# Tuning a nanobody against a SpoIIAA-like protein

The surface this nanobody covers on its target, a SpoIIAA-like protein from Reichenbachiella, spans two helices, neighbouring strands and the N-terminus. Every effect reported here reflects how a model rates the predicted interface, so structures and outcomes alike are computed, not measured.

Target: MDYSDRIKIILHKGKEIYYFDFSELRADEHPWLMEIGFNQALKTNPKKIRYISNVAKTRLNLESKEKASEIFDILKEKGIEYKGAVIGITGIQRLIVSAIDRDTYFTNSLEKAKDWLVEH

Starting nanobody: QVQLVESGGGLVQAGGSLRLSCAASGFSVSDNYVGWYRQAPGKEREFVAAISVLTDSTYYADSVKGRFTISRDNAKNTVYLQMNSLKPEDTAVYYCAVNVGFSRYRGGLLSYWGQGTQVTVSS

Here is the predicted structure of the unmutated complex.
Amino acid sequence: MDYSDRIKIILHKGKEIYYFDFSELRADEHPWLMEIGFNQALKTNPKKIRYISNVAKTRLNLESKEKASEIFDILKEKGIEYKGAVIGITGIQRLIVSAIDRDTYFTNSLEKAKDWLVEH
Amino acid sequence: QVQLVESGGGLVQAGGSLRLSCAASGFSVSDNYVGWYRQAPGKEREFVAAISVLTDSTYYADSVKGRFTISRDNAKNTVYLQMNSLKPEDTAVYYCAVNVGFSRYRGGLLSYWGQGTQVTVSS
Repeated sequence: MDYSDRIKIILHKGKEIYYFDFSELRADEHPWLMEIGFNQALKTNPKKIRYISNVAKTRLNLESKEKASEIFDILKEKGIEYKGAVIGITGIQRLIVSAIDRDTYFTNSLEKAKDWLVEH
Repeated sequence: QVQLVESGGGLVQAGGSLRLSCAASGFSVSDNYVGWYRQAPGKEREFVAAISVLTDSTYYADSVKGRFTISRDNAKNTVYLQMNSLKPEDTAVYYCAVNVGFSRYRGGLLSYWGQGTQVTVSS
């Protein structure tokens, strides 16, 4: 599988948003690809990271949760603000994401996610 | 300028071991994600293993966990894949690749690939 198209930058209303297509992944792929995406965002030495995580049809497991928590701790230590929107999450997995980052915006609309990220 | 060269492939009996090397130039393996991928005949290229620069973690496909070990040697600018307990289903061309940035706002990751090295596991 070519992963190069899964991590993109969207320019929306003058602001950069990282789009992470984590849809239809195996559970063993998600933690690795998530770290690559955030590492690319970190290379610009940013003050703020805006991202969209599309997790449609991907089961988030314990390794995914632990990796997300580790990455967010790194961002906090570096003084980097982050705002995230999640697409394609349902049921109990939404509670898991909220436990990691309470400010996460949940929607199934890419346009609403983009608008929310630039307004906040 | 960015270059990745795989070596160490070959023919091995089932249950045997091989060590693959990925020699990098034009970037530092200590600062960039290098991963191993494989492609068997008639199949799509699949993820095998990767080594982190951000969290100091290693990642493995479930099919190789406990058998394969990724490591790097920053002084030699080289990433390794130690493959133990090899099975016929591990037969593939093995590639290393690096992700070094984005090509443009609408593009994806900027990735560079090695030429590949053949691993053949006979039963």

Numbering is sequential along each chain. Each round mutates the working design, the best nanobody so far.

## The central helix and adjacent strands

The first round combines Y33K and S111Y. In CDR1, Tyr33 hydrogen-bonds to target Glu35 and lies against Ile36 and Asn39, while Ser111 in CDR3 grazes target Ser4. The variant scores far below the start, and the model cannot place it reliably. Losing the ring's packing may outweigh any attraction between lysine and Glu35.

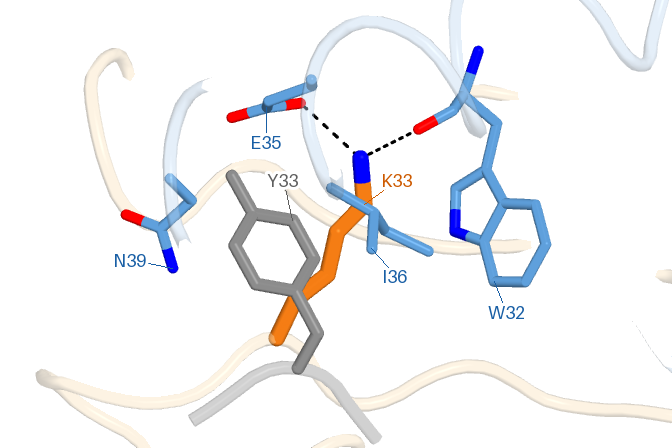
Y33K beside target Trp32, Glu35, Ile36 and Asn39, with the old side chain gray, the new orange and target residues blue. Here and below, any dashes link polar atoms that lie close in one sampled model; the text counts only contacts that most of the models share.

Next, Y33D replaces the same tyrosine, and F102L changes a CDR3 ring resting on target Ile7, Lys8, Ile9, Tyr18 and Gln40. Predicted binding is improved, and this becomes the working design. Asp33 touches target Trp32 and hydrogen-bonds to Asn39, despite the like charge of nearby Glu35. Leu102 keeps all the ring's partners except Lys8. Smaller side chains may let the loops settle closer.

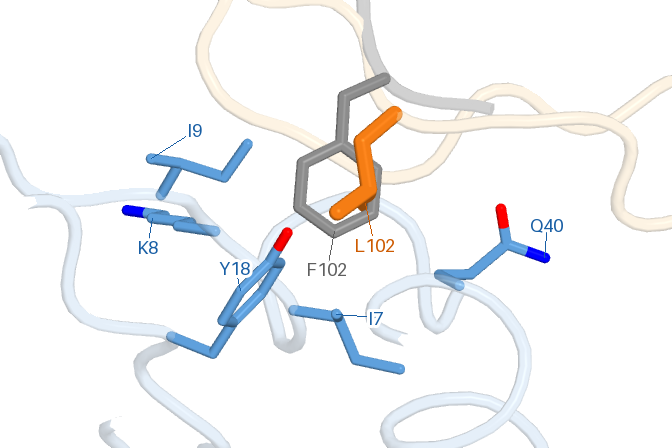
F102L with target Ile7, Lys8, Ile9, Tyr18 and Gln40.

S52K alters a CDR2 serine hydrogen-bonded to target Glu35, and L102T shortens the leucine on the strands. Predicted affinity falls steeply, with no dependable pose. Lysine may be too long for this spot, and threonine too small and polar to cover target Ile7 and Ile9.

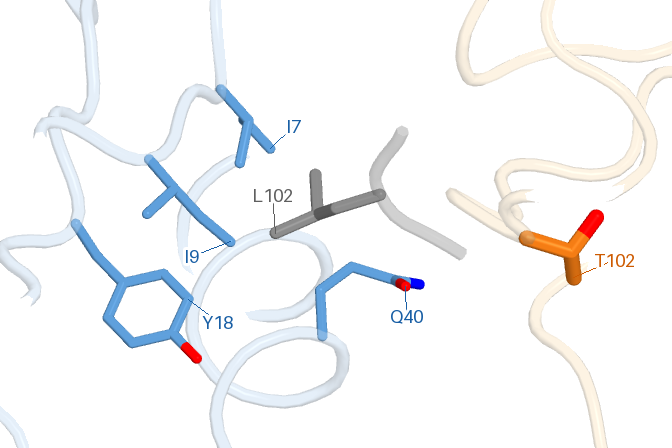
L102T, laid onto the earlier design's pose, with target Ile7, Ile9, Tyr18 and Gln40.

## CDR1 and CDR2 along the helices

N32T changes an asparagine hydrogen-bonded to target Lys43, and I51V trims a residue that only brushes target Trp32. Predicted binding is essentially unchanged, so the working design stays. Thr32 makes no lasting contact and Val51 remains marginal, suggesting that the Lys43 bond is dispensable.

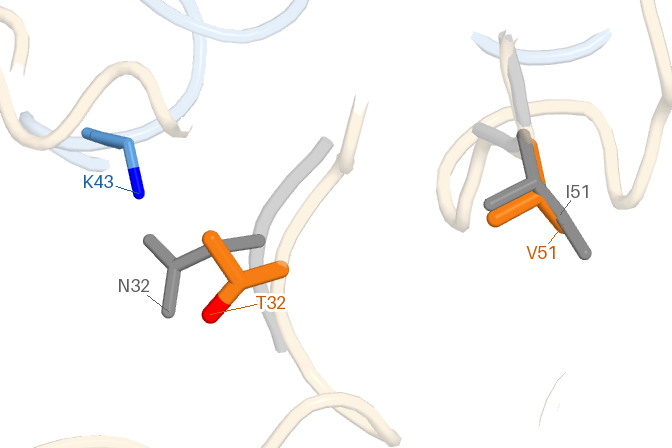
N32T and I51V, with target Lys43.

D33V and D56G remove two negative charges: Asp33 bonds to target Asn39, and Asp56 skims target Glu35. The pair ranks far worse. Val33 touches target Ile36 but gives up Trp32 and Asn39, and Gly56 has no regular partner. The lost hydrogen bond or a floppier CDR2 could outweigh any relief of charge repulsion.

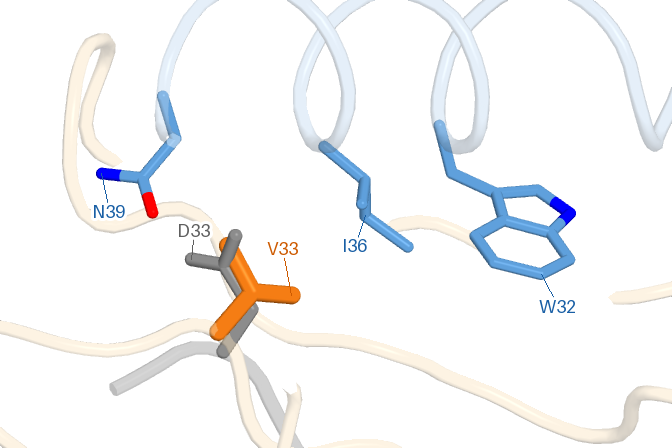
D33V with target Trp32, Ile36 and Asn39.

D33S shortens that Asn39 partner, while L54D replaces a leucine nestled between the helices, against target Phe38, Leu42, Ile71 and Ile74. The predicted effect is strongly negative, and no reliable complex emerges. Burying a carboxylate in an oily patch beside Glu35 is a likely cost, though Ser33 may contribute.

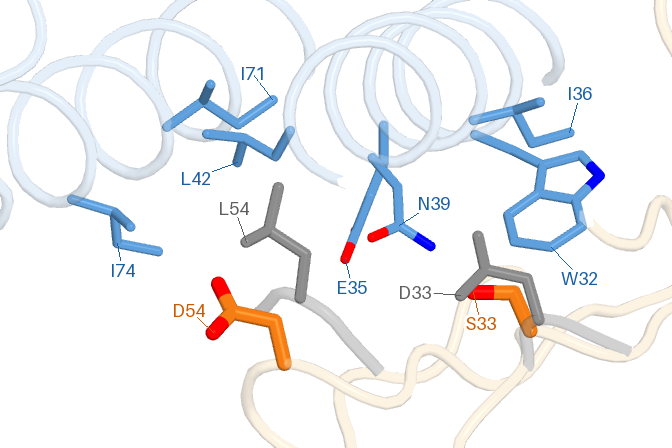
L54D and D33S, laid onto the earlier design's pose, with target Trp32, Glu35, Ile36, Asn39, Leu42, Ile71 and Ile74.

## CDR3 and the target's N-terminal edge

L102Q and L109T make two CDR3 leucines polar. Leu102 covers the strands; Leu109 contacts target Ser4, Ile7, Ile36 and Gln40, pairing its backbone with the first two. The variant scores far below the working design. Gln102 retains only Gln40, and Thr109 only Ile7 and Gln40, without backbone pairing. CDR3 seems to need nonpolar bulk here.

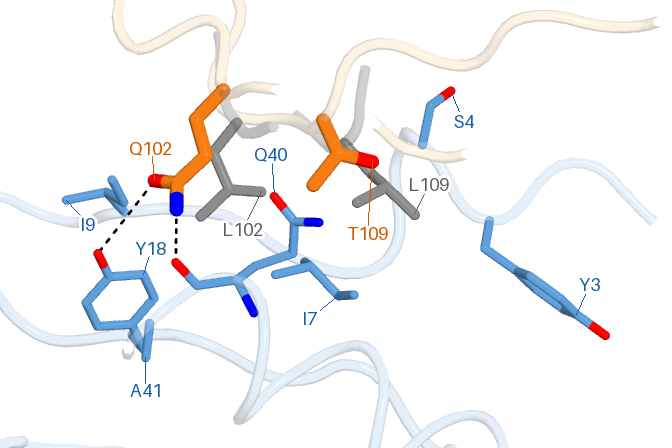
L109T and L102Q with target Tyr3, Ser4, Ile7, Ile9, Tyr18, Gln40 and Ala41.

S52K returns at the serine bonded to target Glu35, now with L109F at the leucine between target Ile7 and Ile36. Predicted binding is greatly reduced and the pose is uncertain. Both lysine-52 variants fare this way, which points to crowding there, although the rigid phenylalanine could also fit poorly.

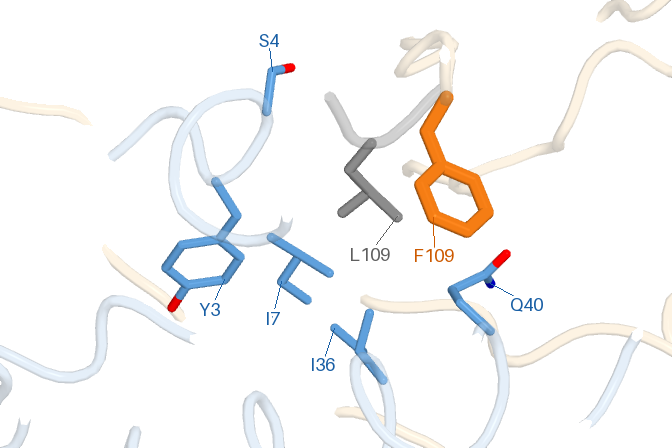
L109F, laid onto the earlier design's pose, with target Tyr3, Ser4, Ile7, Ile36 and Gln40.

Y59K and L109K follow. Besides the leucine on target Ile7, they replace a CDR2 tyrosine that lies on target Pro31 and Trp32 and hydrogen-bonds to Glu35 and Lys67. This variant ranks far worse and finds no convincing pose. Lysine probably suits neither the neighbourhood of Lys67 nor the hydrophobic site at Ile7.

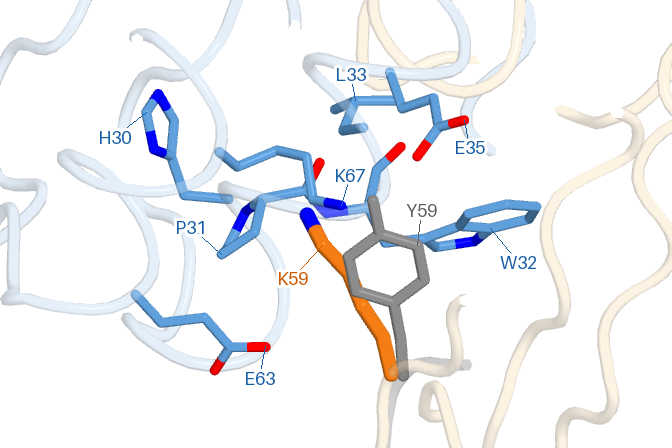
Y59K, laid onto the earlier design's pose, with target His30, Pro31, Trp32, Leu33, Glu35, Glu63 and Lys67.

I51M changes the isoleucine on the fringe of target Trp32, and N99Q lengthens a CDR3 residue touching target Ile36. Predicted affinity rises, and both mutations enter the working design. Gln99 keeps Ile36 and adds a backbone-mediated hydrogen bond with target Gln40. Met51 has no consistent contact, and binder Ser52 loses its Glu35 bond. Subtle loop repositioning may explain the gain.

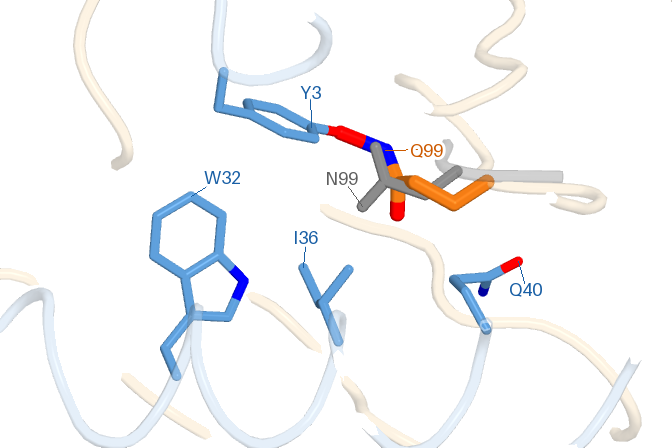
N99Q with target Tyr3, Trp32, Ile36 and Gln40.

## Around target Glu35 and Gln40

S57G and Y59I alter two hydrogen-bond partners of target Lys67, while L109V shortens the leucine spanning target Ile7 and Ile36. Together they score far below the working design. Gly57 loses contact, Ile59 keeps only Trp32 and Glu35, and Val109 no longer reaches Ile36. Both CDR2 and CDR3 appear to lose grip.

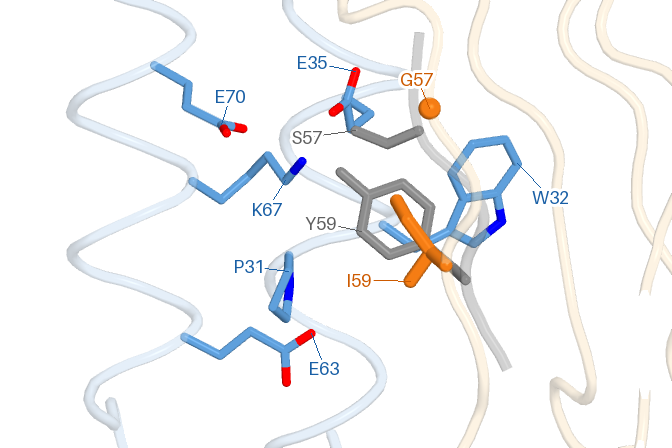
Y59I and S57G with target Pro31, Trp32, Glu35, Glu63, Lys67 and Glu70.

S52I enlarges the serine resting on target Glu35, and Y59L replaces the tyrosine bridging Glu35 and Lys67. Predicted binding is reduced. Ile52 still touches Glu35, but Leu59 loses Pro31, Lys67 and both hydrogen bonds, and binder Leu54 lets go of Glu35. An aliphatic chain apparently cannot do the work of both ring and hydroxyl.

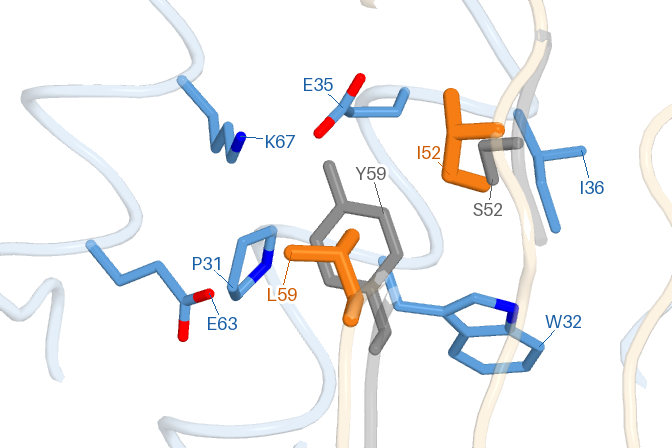
Y59L and S52I with target Pro31, Trp32, Glu35, Ile36, Glu63 and Lys67.

Q99N and L102F restore two starting residues, replacing the glutamine at target Ile36 and Gln40 and the leucine on the strands. The predicted effect is negative. Asn99 keeps the same contacts and Phe102 regains target Lys8, so local contacts do not explain the drop. Elsewhere, the binder's framework loses bonds to target Met1 and Arg26.

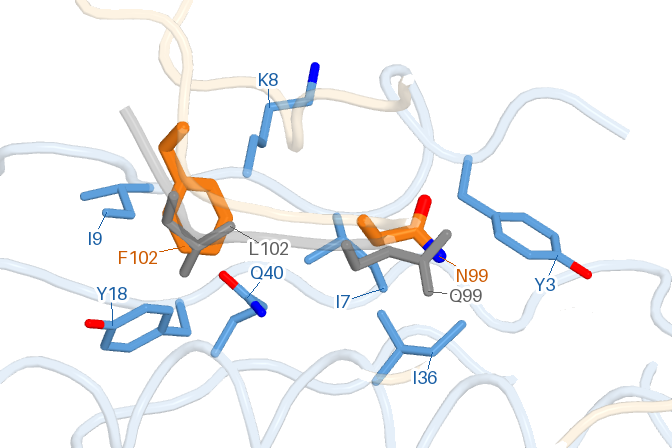
L102F and Q99N with target Tyr3, Ile7, Lys8, Ile9, Tyr18, Ile36 and Gln40.

Q99N recurs with S52G and V53T. Gln99 meets target Ile36 and Gln40, Ser52 rests on target Glu35, and Val53 hardly reaches Glu35 or Asn39. The trio ranks better and becomes the working design. Thr53 hydrogen-bonds to Asn39 and, through backbone, to Glu35; Gly52 makes little contact, and Asn99 keeps the Gln40 bond. Glycine may make room for threonine's bonds, though no mutation is tested alone.

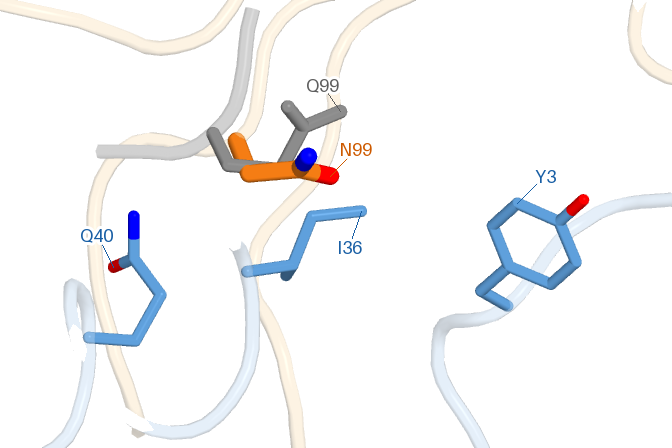
Q99N with target Tyr3, Ile36 and Gln40.

## Target Trp32 and the interface rim

D33L, A50M and R104K change the aspartate bonded to target Asn39, an alanine against target Trp32, and an arginine that lies on target Ile9 and Thr44 while salt-bridging Glu16. Predicted affinity falls. Leu33 contacts Glu35, Ile36 and Asn39 without a hydrogen bond, Met50 stays on Trp32, and Lys104 keeps only the salt bridge. Arginine's broad side chain may supply useful packing as well as charge.

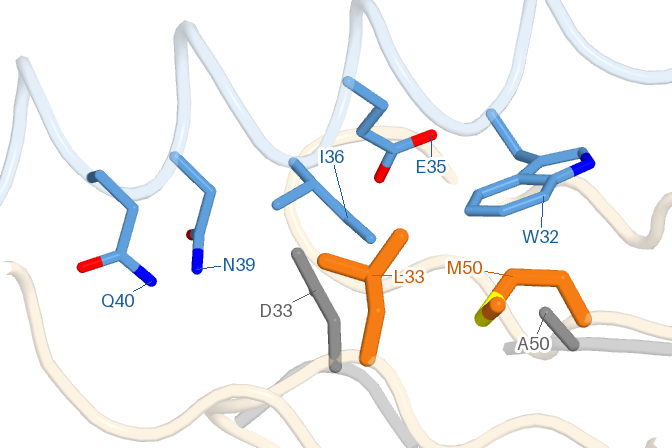
D33L and A50M with target Trp32, Glu35, Ile36, Asn39 and Gln40.

D33S, L109E and S111I replace the Asn39 partner, the leucine now also touching target Tyr3, and a serine without a stable contact. The variant scores below the working design. Ser33 keeps only Trp32. Glu109 holds Ile7 and bonds to the backbone of target Asp5, but loses its other packing, while Ile111 reaches Ser4. These rim contacts probably cannot repay the losses.

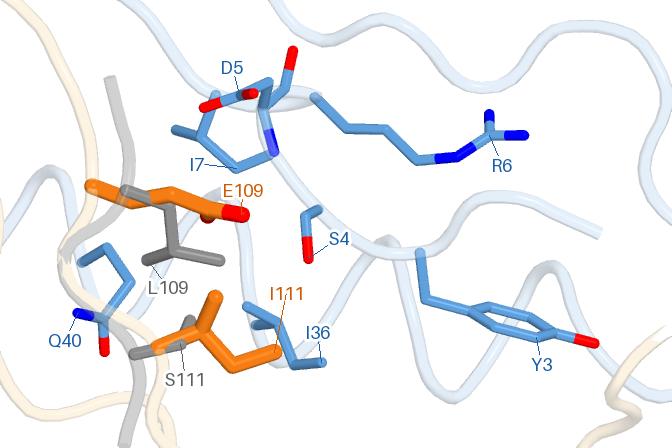
L109E and S111I with target Tyr3, Ser4, Asp5, Arg6, Ile7, Ile36 and Gln40.

## What this target wants

The best design overall carries Y33D, I51M, S52G, V53T and F102L. It ranks far better than the start and has a confidently predicted interface.

Final nanobody: QVQLVESGGGLVQAGGSLRLSCAASGFSVSDNDVGWYRQAPGKEREFVAAMGTLTDSTYYADSVKGRFTISRDNAKNTVYLQMNSLKPEDTAVYYCAVNVGLSRYRGGLLSYWGQGTQVTVSS

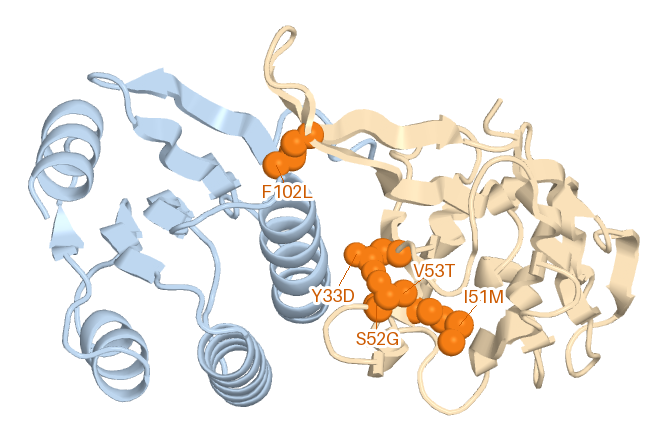
The final complex, with the target pale blue, the binder pale orange and side chains that differ from the start as orange spheres.

Because mutations come in groups, individual preferences remain inferences. The predictions favor leucines at binder positions 54, 102 and 109, covering the hydrophobic patches between the helices and around target Ile7, Ile9 and Ile36. They favor Tyr59 for packing on target Pro31 and Trp32 while bonding to Glu35 and Lys67, supported by binder Thr55 and Ser57. Short polar side chains, Asp33 and Thr53, suit target Asn39, with a small residue at binder position 52. Binder Arg104 offers both packing and a salt bridge to target Glu16, while binder positions 32 and 51 appear tolerant.

The predictions disfavor polar or charged replacements for the three leucines, removing the tyrosine at 59, and adding lysine at 33 or 52 simply because target Glu35 is nearby.